Mutating a minibinder against a bacterial monooxygenase

The target was a bacterial monooxygenase, or possibly one domain of it, with the sequence: MMAHMNTIVVFEFPSSGPYGAEAEAAYADLAQDIASEKDLVLKVWTEDPSRQVAGGVYLFTSEEAADTYIEKHSNRLGGFGITDIKAVKYQVNDGLSAVDHAVLSR

The starting minibinder had the sequence: DEEEYADLTPEQREKLRKFRRQMEIRLRGFVAWDLNQLKKDPDATPEDYREALESGERMAKSLRAAVELYVERLRQ

Here is the predicted structure of the unmutated complex.
Amino acid sequence: MMAHMNTIVVFEFPSSGPYGAEAEAAYADLAQDIASEKDLVLKVWTEDPSRQVAGGVYLFTSEEAADTYIEKHSNRLGGFGITDIKAVKYQVNDGLSAVDHAVLSR
Amino acid sequence: DEEEYADLTPEQREKLRKFRRQMEIRLRGFVAWDLNQLKKDPDATPEDYREALESGERMAKSLRAAVELYVERLRQ
Repeated sequence: MMAHMNTIVVFEFPSSGPYGAEAEAAYADLAQDIASEKDLVLKVWTEDPSRQVAGGVYLFTSEEAADTYIEKHSNRLGGFGITDIKAVKYQVNDGLSAVDHAVLSR
Repeated sequence: DEEEYADLTPEQREKLRKFRRQMEIRLRGFVAWDLNQLKKDPDATPEDYREALESGERMAKSLRAAVELYVERLRQ
């Protein structure tokens, strides 16, 4: 029986834009699709125009869900022509995170 | 297009060309991904395909607007 470990994935990749409101408009339907991922608790969309990167922080209910999504989303981003994708996983310290008001479930 | 962007330097025009190409690739990839998922779904309906294409059209409009704002960023 696999233990459930809340898992953070951080994606980052080079992107010259769009950012901000333009990204919000362009990717609204993609965001809706991502919101329906069953094992995804939340996603924070991230960007840094000054370094020309974009990405996201994802919280999954298990490492297995995170691994599956990393492969799926990296393939999707590759189809968008995005290269040099970095994805890093972290286990969540649930107890400390809860003290700091983390939302660890839907 | 050349007339519209005559104020840009050759280096800025090359950046614009690359950005436009990136947006075109992203749009094509977005639509292709959606259609490929529908091909794998035995319950997909003609309405699901219509919705996927309409989503692509919304993204296309938004990406065109993003290109115009990218031009303004180059001008500054």

None of these binders was made or tested; their structures and binding effects were all computed.

Round 1 introduced Phe30→Tyr in the binder's first helix and Ser62→Gly in its second. This variant was expected to bind better than the starting design. Tyrosine kept the phenylalanine's contacts with target Leu30 and Phe80, while glycine gave up a hydrogen bond to the backbone of target Ala25 and only grazed that helix. These contacts did not explain the gain, and neither mutation could be credited alone. The variant became the template, the design on which further mutations were made.

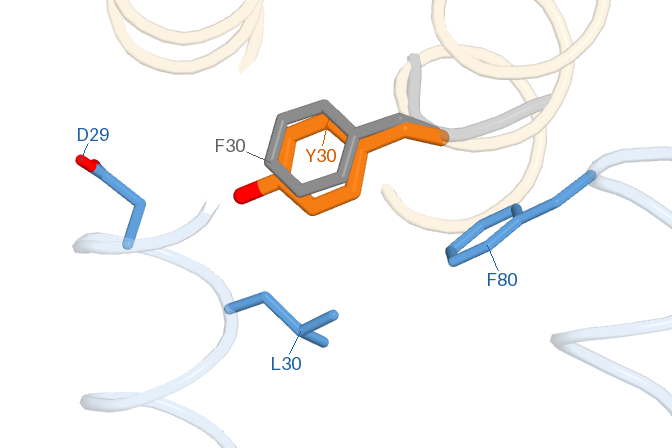
Phe30→Tyr beside target Asp29, Leu30 and Phe80, with the old side chain gray, the new one orange and target residues blue. In every panel, a dashed line is a polar contact in that particular model; a bond that most other predictions lack is treated as absent in the text.

Round 2 made Phe19→Leu and Trp33→Tyr, both in the first helix. The predicted interface was far less stable. Phe19 had rested against the target loop at Ser16 and Gly17, and Trp33 against target Lys72 and Arg76. The variant could not be placed reliably, so its contacts were unknown; shrinking both side chains may have removed too much buried surface. The template was kept.

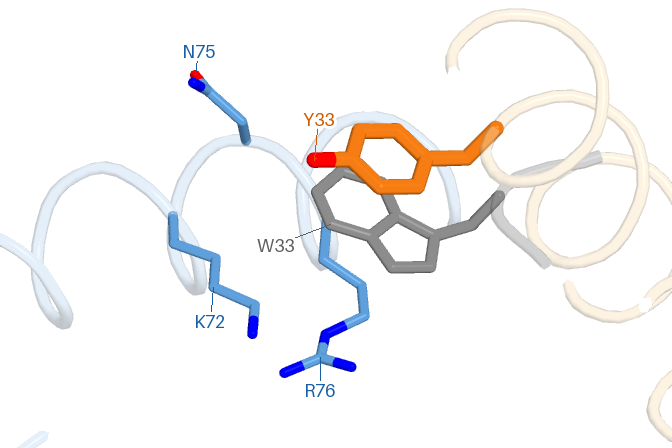
Trp33→Tyr near target Lys72, Asn75 and Arg76.

Round 3 combined Phe19→Leu with Gln22→Ile, a helical turn away. With these mutations, the binder was predicted to bind much less avidly, and both were dropped. Gln22 had only brushed target Ser16 and Phe80. Again no dependable complex emerged. The shared leucine suggested that the target loop preferred a flat ring at binder position 19, although the partner mutations could also have been responsible.

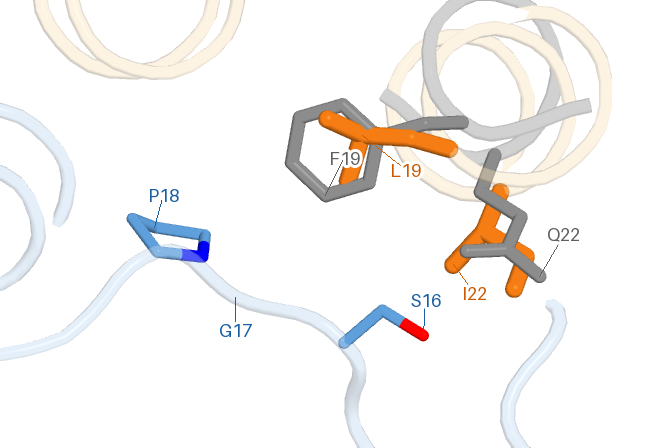
Phe19→Leu and Gln22→Ile near target Ser16, Gly17 and Pro18, with the variant laid onto the earlier design's pose.

Round 4 tried Gln22→Met and Trp33→Phe. Predicted affinity rose. The flexible, nonpolar methionine settled against target Gly17, and phenylalanine met target Asn75 as well as Lys72 and Arg76. Binder Phe19 moved from target Ser16 and Gly17 to Pro18, while binder Tyr30 formed hydrogen bonds to target Asp29 and the Leu30 backbone. Binder Ser55 lost some close contact with that aspartate. A better overall fit seemed likely, and both mutations entered the template.

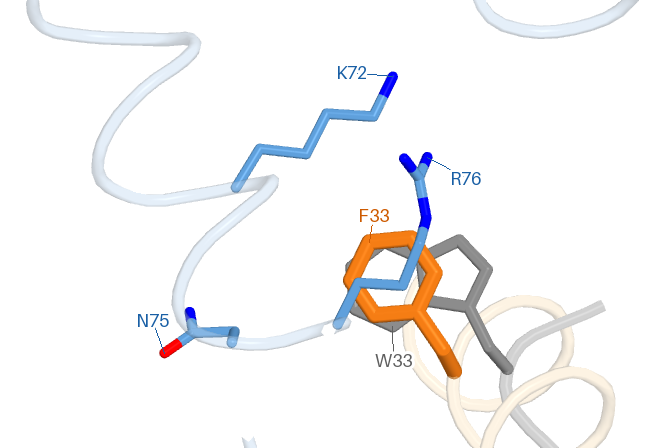
Trp33→Phe beside target Lys72, Asn75 and Arg76.

Round 5 made Glu2→Asp in the binder's opening loop and Gln37→Glu in its first helix. The variant was expected to bind about as well as the template. Position 2 had no lasting contact either way, and Glu37 lost the glutamine's faint touch on target Lys72. An opposite charge nearby did not guarantee a salt bridge. Neither mutation was retained.

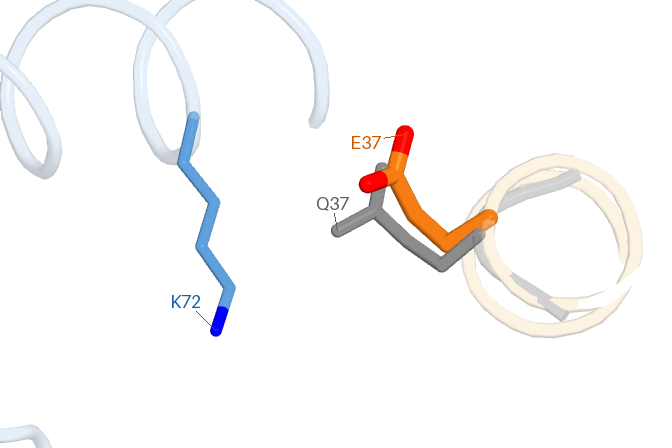
Gln37→Glu near target Lys72.

Round 6 changed the second helix with Gly62→Phe and Arg73→Gln. The modelled interface was much less stable, and the template stood. Gly62 had skimmed target Ala25 and Ala26, and Arg73 had formed a salt bridge with target Glu22. No trustworthy pose was found. A bulky ring may have held the helices apart, and neutral glutamine could not replace the charge pairing.

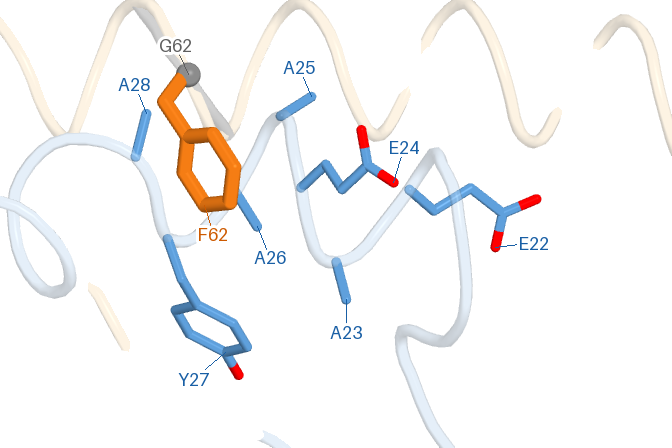
Gly62→Phe beside target Glu22 through Ala28, with the variant laid onto the earlier design's pose.

Round 7 paired Tyr30→Ala with Ala66→Ile. The binder was predicted to hold the target far more weakly, so both were discarded. The complex was too uncertain to interpret, but alanine could supply neither the tyrosine's hydrogen bonds nor its cover over target Leu30 and Phe80. Isoleucine may also have crowded the space where binder Ala66 had met target Glu22 and Ala26.

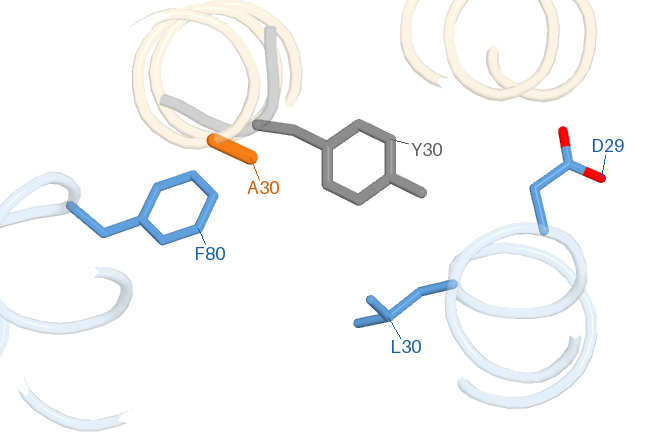
Tyr30→Ala near target Asp29, Leu30 and Phe80.

Round 8 tested Arg28→Lys in the first helix and Tyr70→Phe in the second. Computed affinity stayed about level. Neither basic residue engaged the target steadily, and phenylalanine lay against target Glu22 just as tyrosine had. The hydroxyl at binder position 70 therefore appeared dispensable. The template was unchanged.

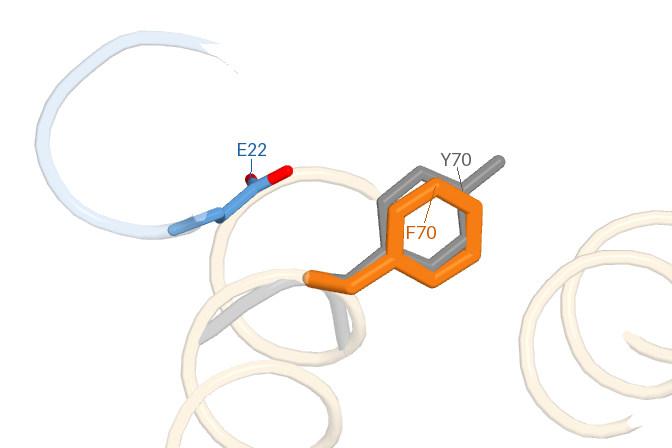
Tyr70→Phe beside target Glu22.

Round 9 made Met22→Gln and Arg26→Asn in the first helix. This variant was expected to fall far short of the template in binding, and it was set aside. It had no reliable pose. Arg26 had hydrogen-bonded to target Tyr27 and the Gly17 backbone while lying against Phe80, a span probably beyond asparagine. Because earlier templates had accommodated Gln22, losing the arginine was the likelier main cause.

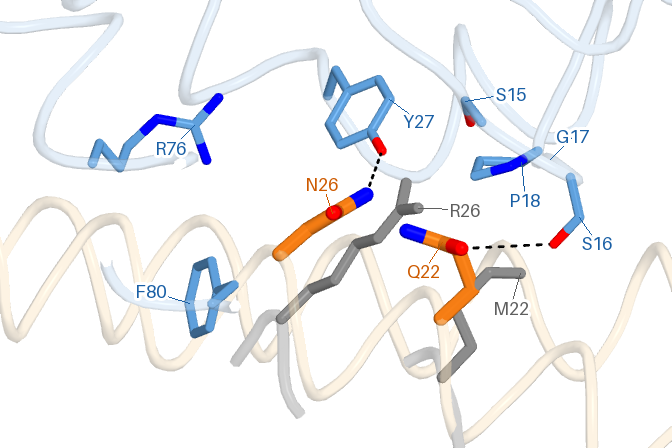
Arg26→Asn and Met22→Gln near target Ser15 through Pro18, Tyr27, Arg76 and Phe80.

Round 10 introduced Phe19→Tyr and, in the second helix, Arg58→Asp. The interface was predicted to be far less stable, and neither mutation was kept. Phe19 had sat on target Pro18, and Arg58 had formed a salt bridge with target Asp29. The new contacts could not be established, but reversing that charge plausibly turned attraction into repulsion. Any effect of the added hydroxyl remained unknown.

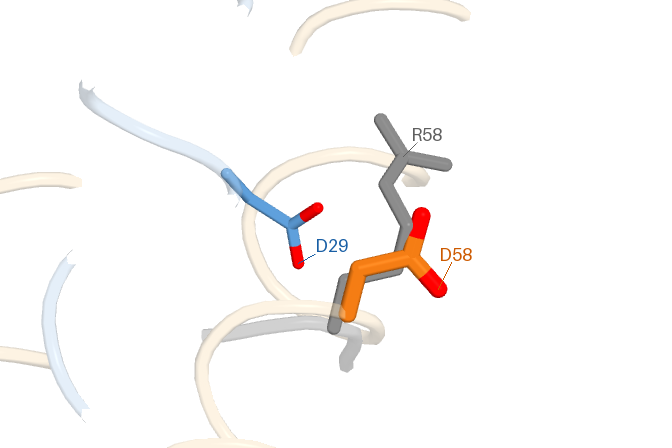
Arg58→Asp near target Asp29.

Round 11 combined Met22→Ile with Tyr30→Phe. Binding was predicted to be much less avid. Isoleucine, branched close to its backbone, made only glancing contact with target Ser16 and Gly17. Phenylalanine still lay against target Asp29, Leu30 and Phe80 but could not make the tyrosine's hydrogen bonds. Binder Asp34 also approached the like-charged target Asp33. These costs apparently outweighed new contacts from binder Ile25 and Arg26 to target Phe80 and Ile82, respectively. The template remained.

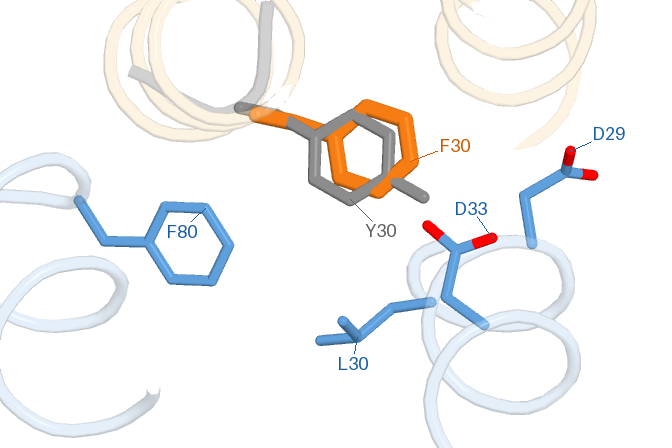
Tyr30→Phe among target Asp29, Leu30, Asp33 and Phe80.

Round 12 tried Phe19→Glu and Tyr70→Ile. Predicted affinity fell sharply, and the pair was dropped. Glu19 touched target Gly17 and Pro18 but brought negative charge near target Glu22, while Ile70 contacted target Pro18 and Glu22. The binder shifted: its Met22 left target Gly17 for Ser15 and Ile82, and its Arg26 lost the hydrogen bonds to target Gly17 and Tyr27. Repulsion may have driven this rearrangement, which a new backbone hydrogen bond from binder Lys18 to target Ser16 did not offset.

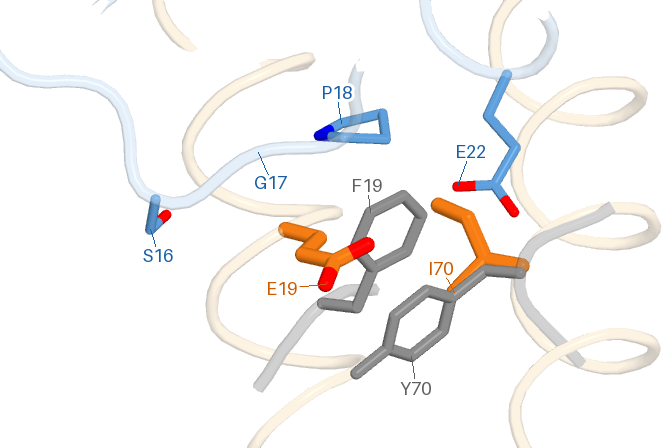
Phe19→Glu and Tyr70→Ile near target Ser16, Gly17, Pro18 and Glu22.

Round 13 made Gly62→Arg and Leu69→Arg in the second helix. The variant was expected to bind less well than the template, which was retained. Arg62 lay against target Ala25 and Ala26. Arg69 kept the leucine's contact with target Glu22, without forming a salt bridge, but lost target Ala21. Binder Phe19 slid from target Pro18 to Gly17, displacing binder Met22 there, and binder Tyr30 lost its hydrogen bond to target Asp29. Despite some new contacts, the longer side chains seemed to disturb the seating of the other helix.

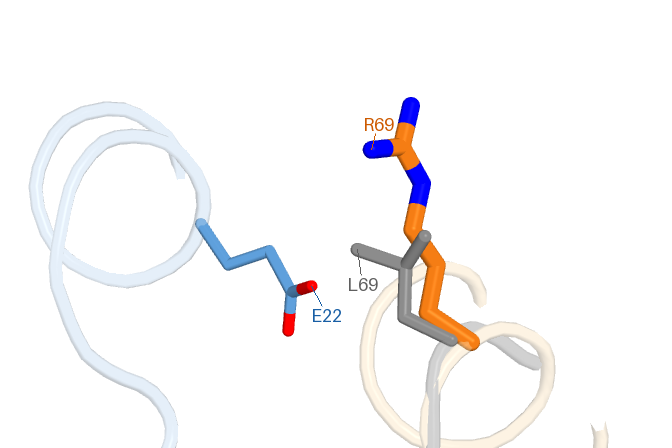
Leu69→Arg beside target Glu22, with the old binder laid onto the new pose.

Round 14 paired Gln37→Glu with Leu63→Ile in the second helix. The modelled interface was more stable. Glu37 again made no lasting contact, isoleucine met target Ala26 as leucine had, and binder Arg26 gained a hydrogen bond to target Ser15. Since Gln37→Glu had been part of a neutral pair in round 5, the isoleucine was the likelier contributor, perhaps through a subtle adjustment of fit. Both mutations were carried into the template.

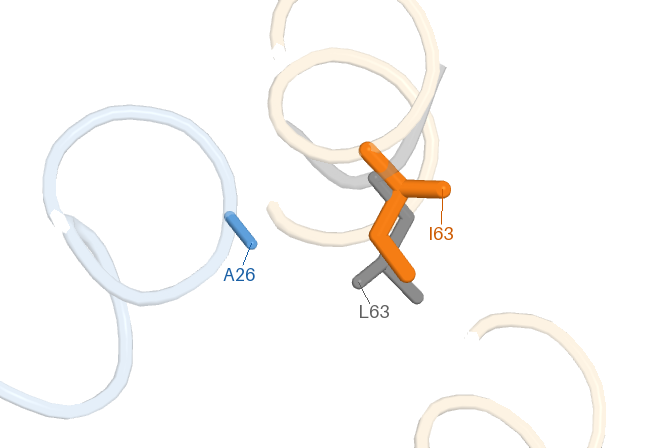
Leu63→Ile beside target Ala26.

Round 15 tested Arg26→Met and, in the second helix, Ala65→Leu. The binder was predicted to bind far less avidly, and both were rejected. Methionine touched target Tyr27 and Phe80 but lost Ile82 and the arginine's hydrogen bonds to Ser15, Gly17 and Tyr27. Leu65 made firmer contact with target Ala25, yet binder Met59 and Tyr70 parted from target Tyr27 and Glu22, respectively. Nonpolar contact apparently could not replace the polar network.

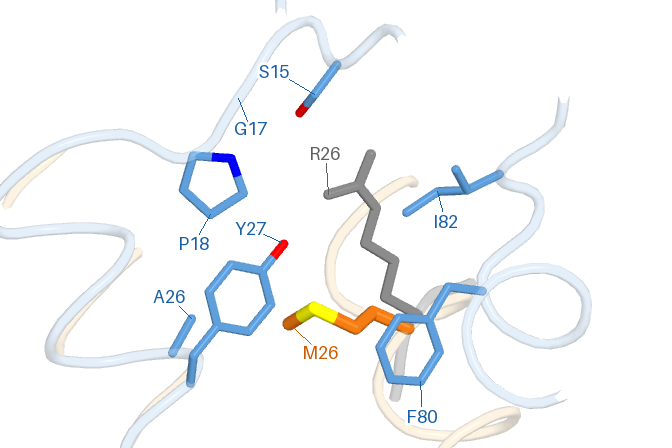
Arg26→Met among target Ser15, Gly17, Pro18, Ala26, Tyr27, Phe80 and Ile82.

Round 16 made Tyr5→Phe in the opening loop and Asn36→Asp in the first helix. Computed affinity was essentially unchanged. Neither position held a contact with the target before or after, so removing a hydroxyl and adding a charge presumably had little to act on. The template was left as it was.

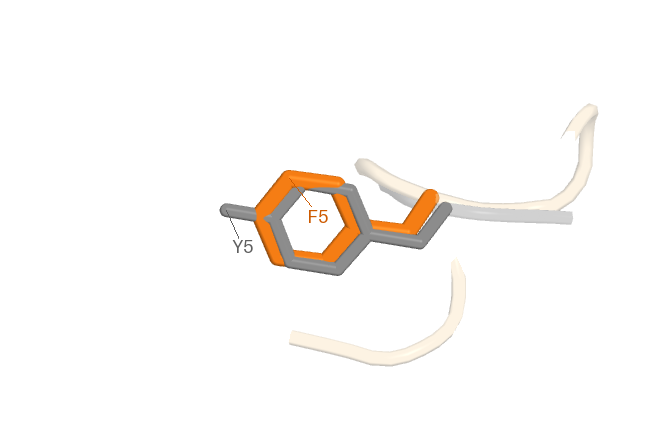
Tyr5→Phe, with no target residue close enough to be drawn.

Round 17 introduced Tyr30→Trp and Phe33→Glu. This variant was expected to bind far more weakly than the template and was not kept. Tryptophan reached target Arg76 as well as Leu30 and Phe80, but lacked the tyrosine's hydrogen bonds. Glutamate merely brushed target Asn75 and paired with neither Lys72 nor Arg76. Those basic residues seemed better served by a ring lying along their hydrocarbon stems than by an opposite charge.

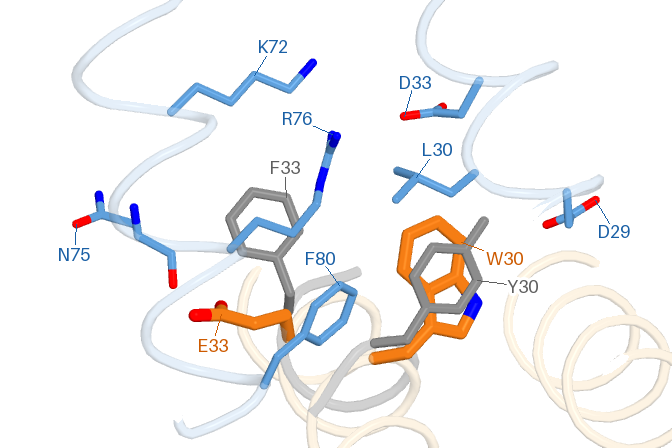
Tyr30→Trp and Phe33→Glu near target Asp29, Leu30, Asp33, Lys72, Asn75, Arg76 and Phe80.

Round 18 combined Met22→Arg with Tyr70→Phe. The predicted interface was about as stable as before. Arg22 lay against target Ser16 and hydrogen-bonded to the Gly17 backbone, while binder Arg26 lost its bond to target Ser15. Phe70 again preserved the contact with target Glu22. The exchange appeared roughly even, and the template stayed.

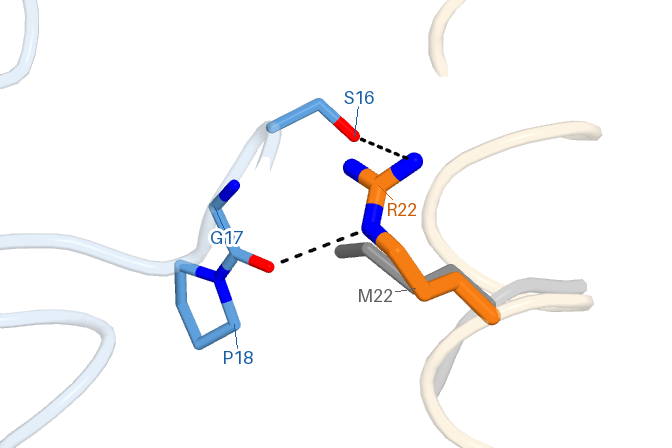
Met22→Arg beside target Ser16, Gly17 and Pro18.

The best design overall came from round 14 and carried Gln22→Met, Phe30→Tyr, Trp33→Phe, Gln37→Glu, Ser62→Gly and Leu63→Ile. It was predicted to bind far better than the starting design, through a confidently modelled interface.

Its sequence was: DEEEYADLTPEQREKLRKFRRMMEIRLRGYVAFDLNELKKDPDATPEDYREALESGERMAKGIRAAVELYVERLRQ

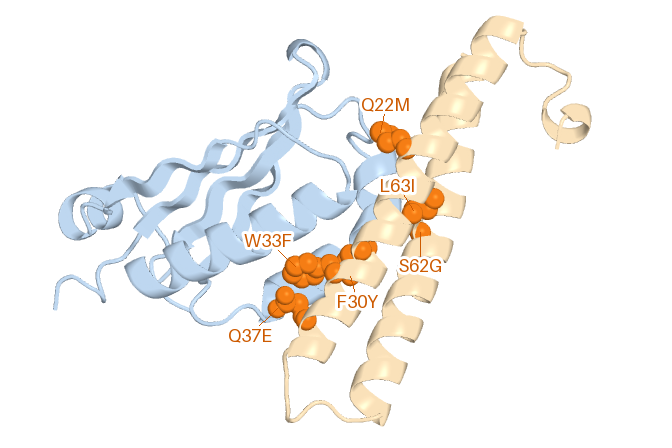
The whole final complex, with the target pale blue, the binder pale orange and side chains that differ from the start shown as orange spheres.

Because mutations came in pairs, the preferences of this target were inferences. On the binder's first helix, the predictions favored Arg26, linking target Ser15, Gly17 and Tyr27, and Tyr30, combining a ring against target Leu30 and Phe80 with hydrogen bonds to Asp29 and the Leu30 backbone. They favored Phe19 and Met23 over target Pro18, a long, flexible methionine or arginine at binder position 22, and Phe33 along target Lys72, Asn75 and Arg76.

On the second helix, the favored design offered Ser55 and Arg58 to target Asp29, and Arg73 to target Glu22. It kept positions 62 and 66 small, placed nonpolar Met59, Ile63 and Leu69 against the target helix, and accepted tyrosine or phenylalanine at 70. The predictions argued against acidic residues at binder positions 19, 33 and 58, isoleucine at 22, bulk at 62, and any replacement that gave up the hydrogen bonds of Arg26 or Tyr30.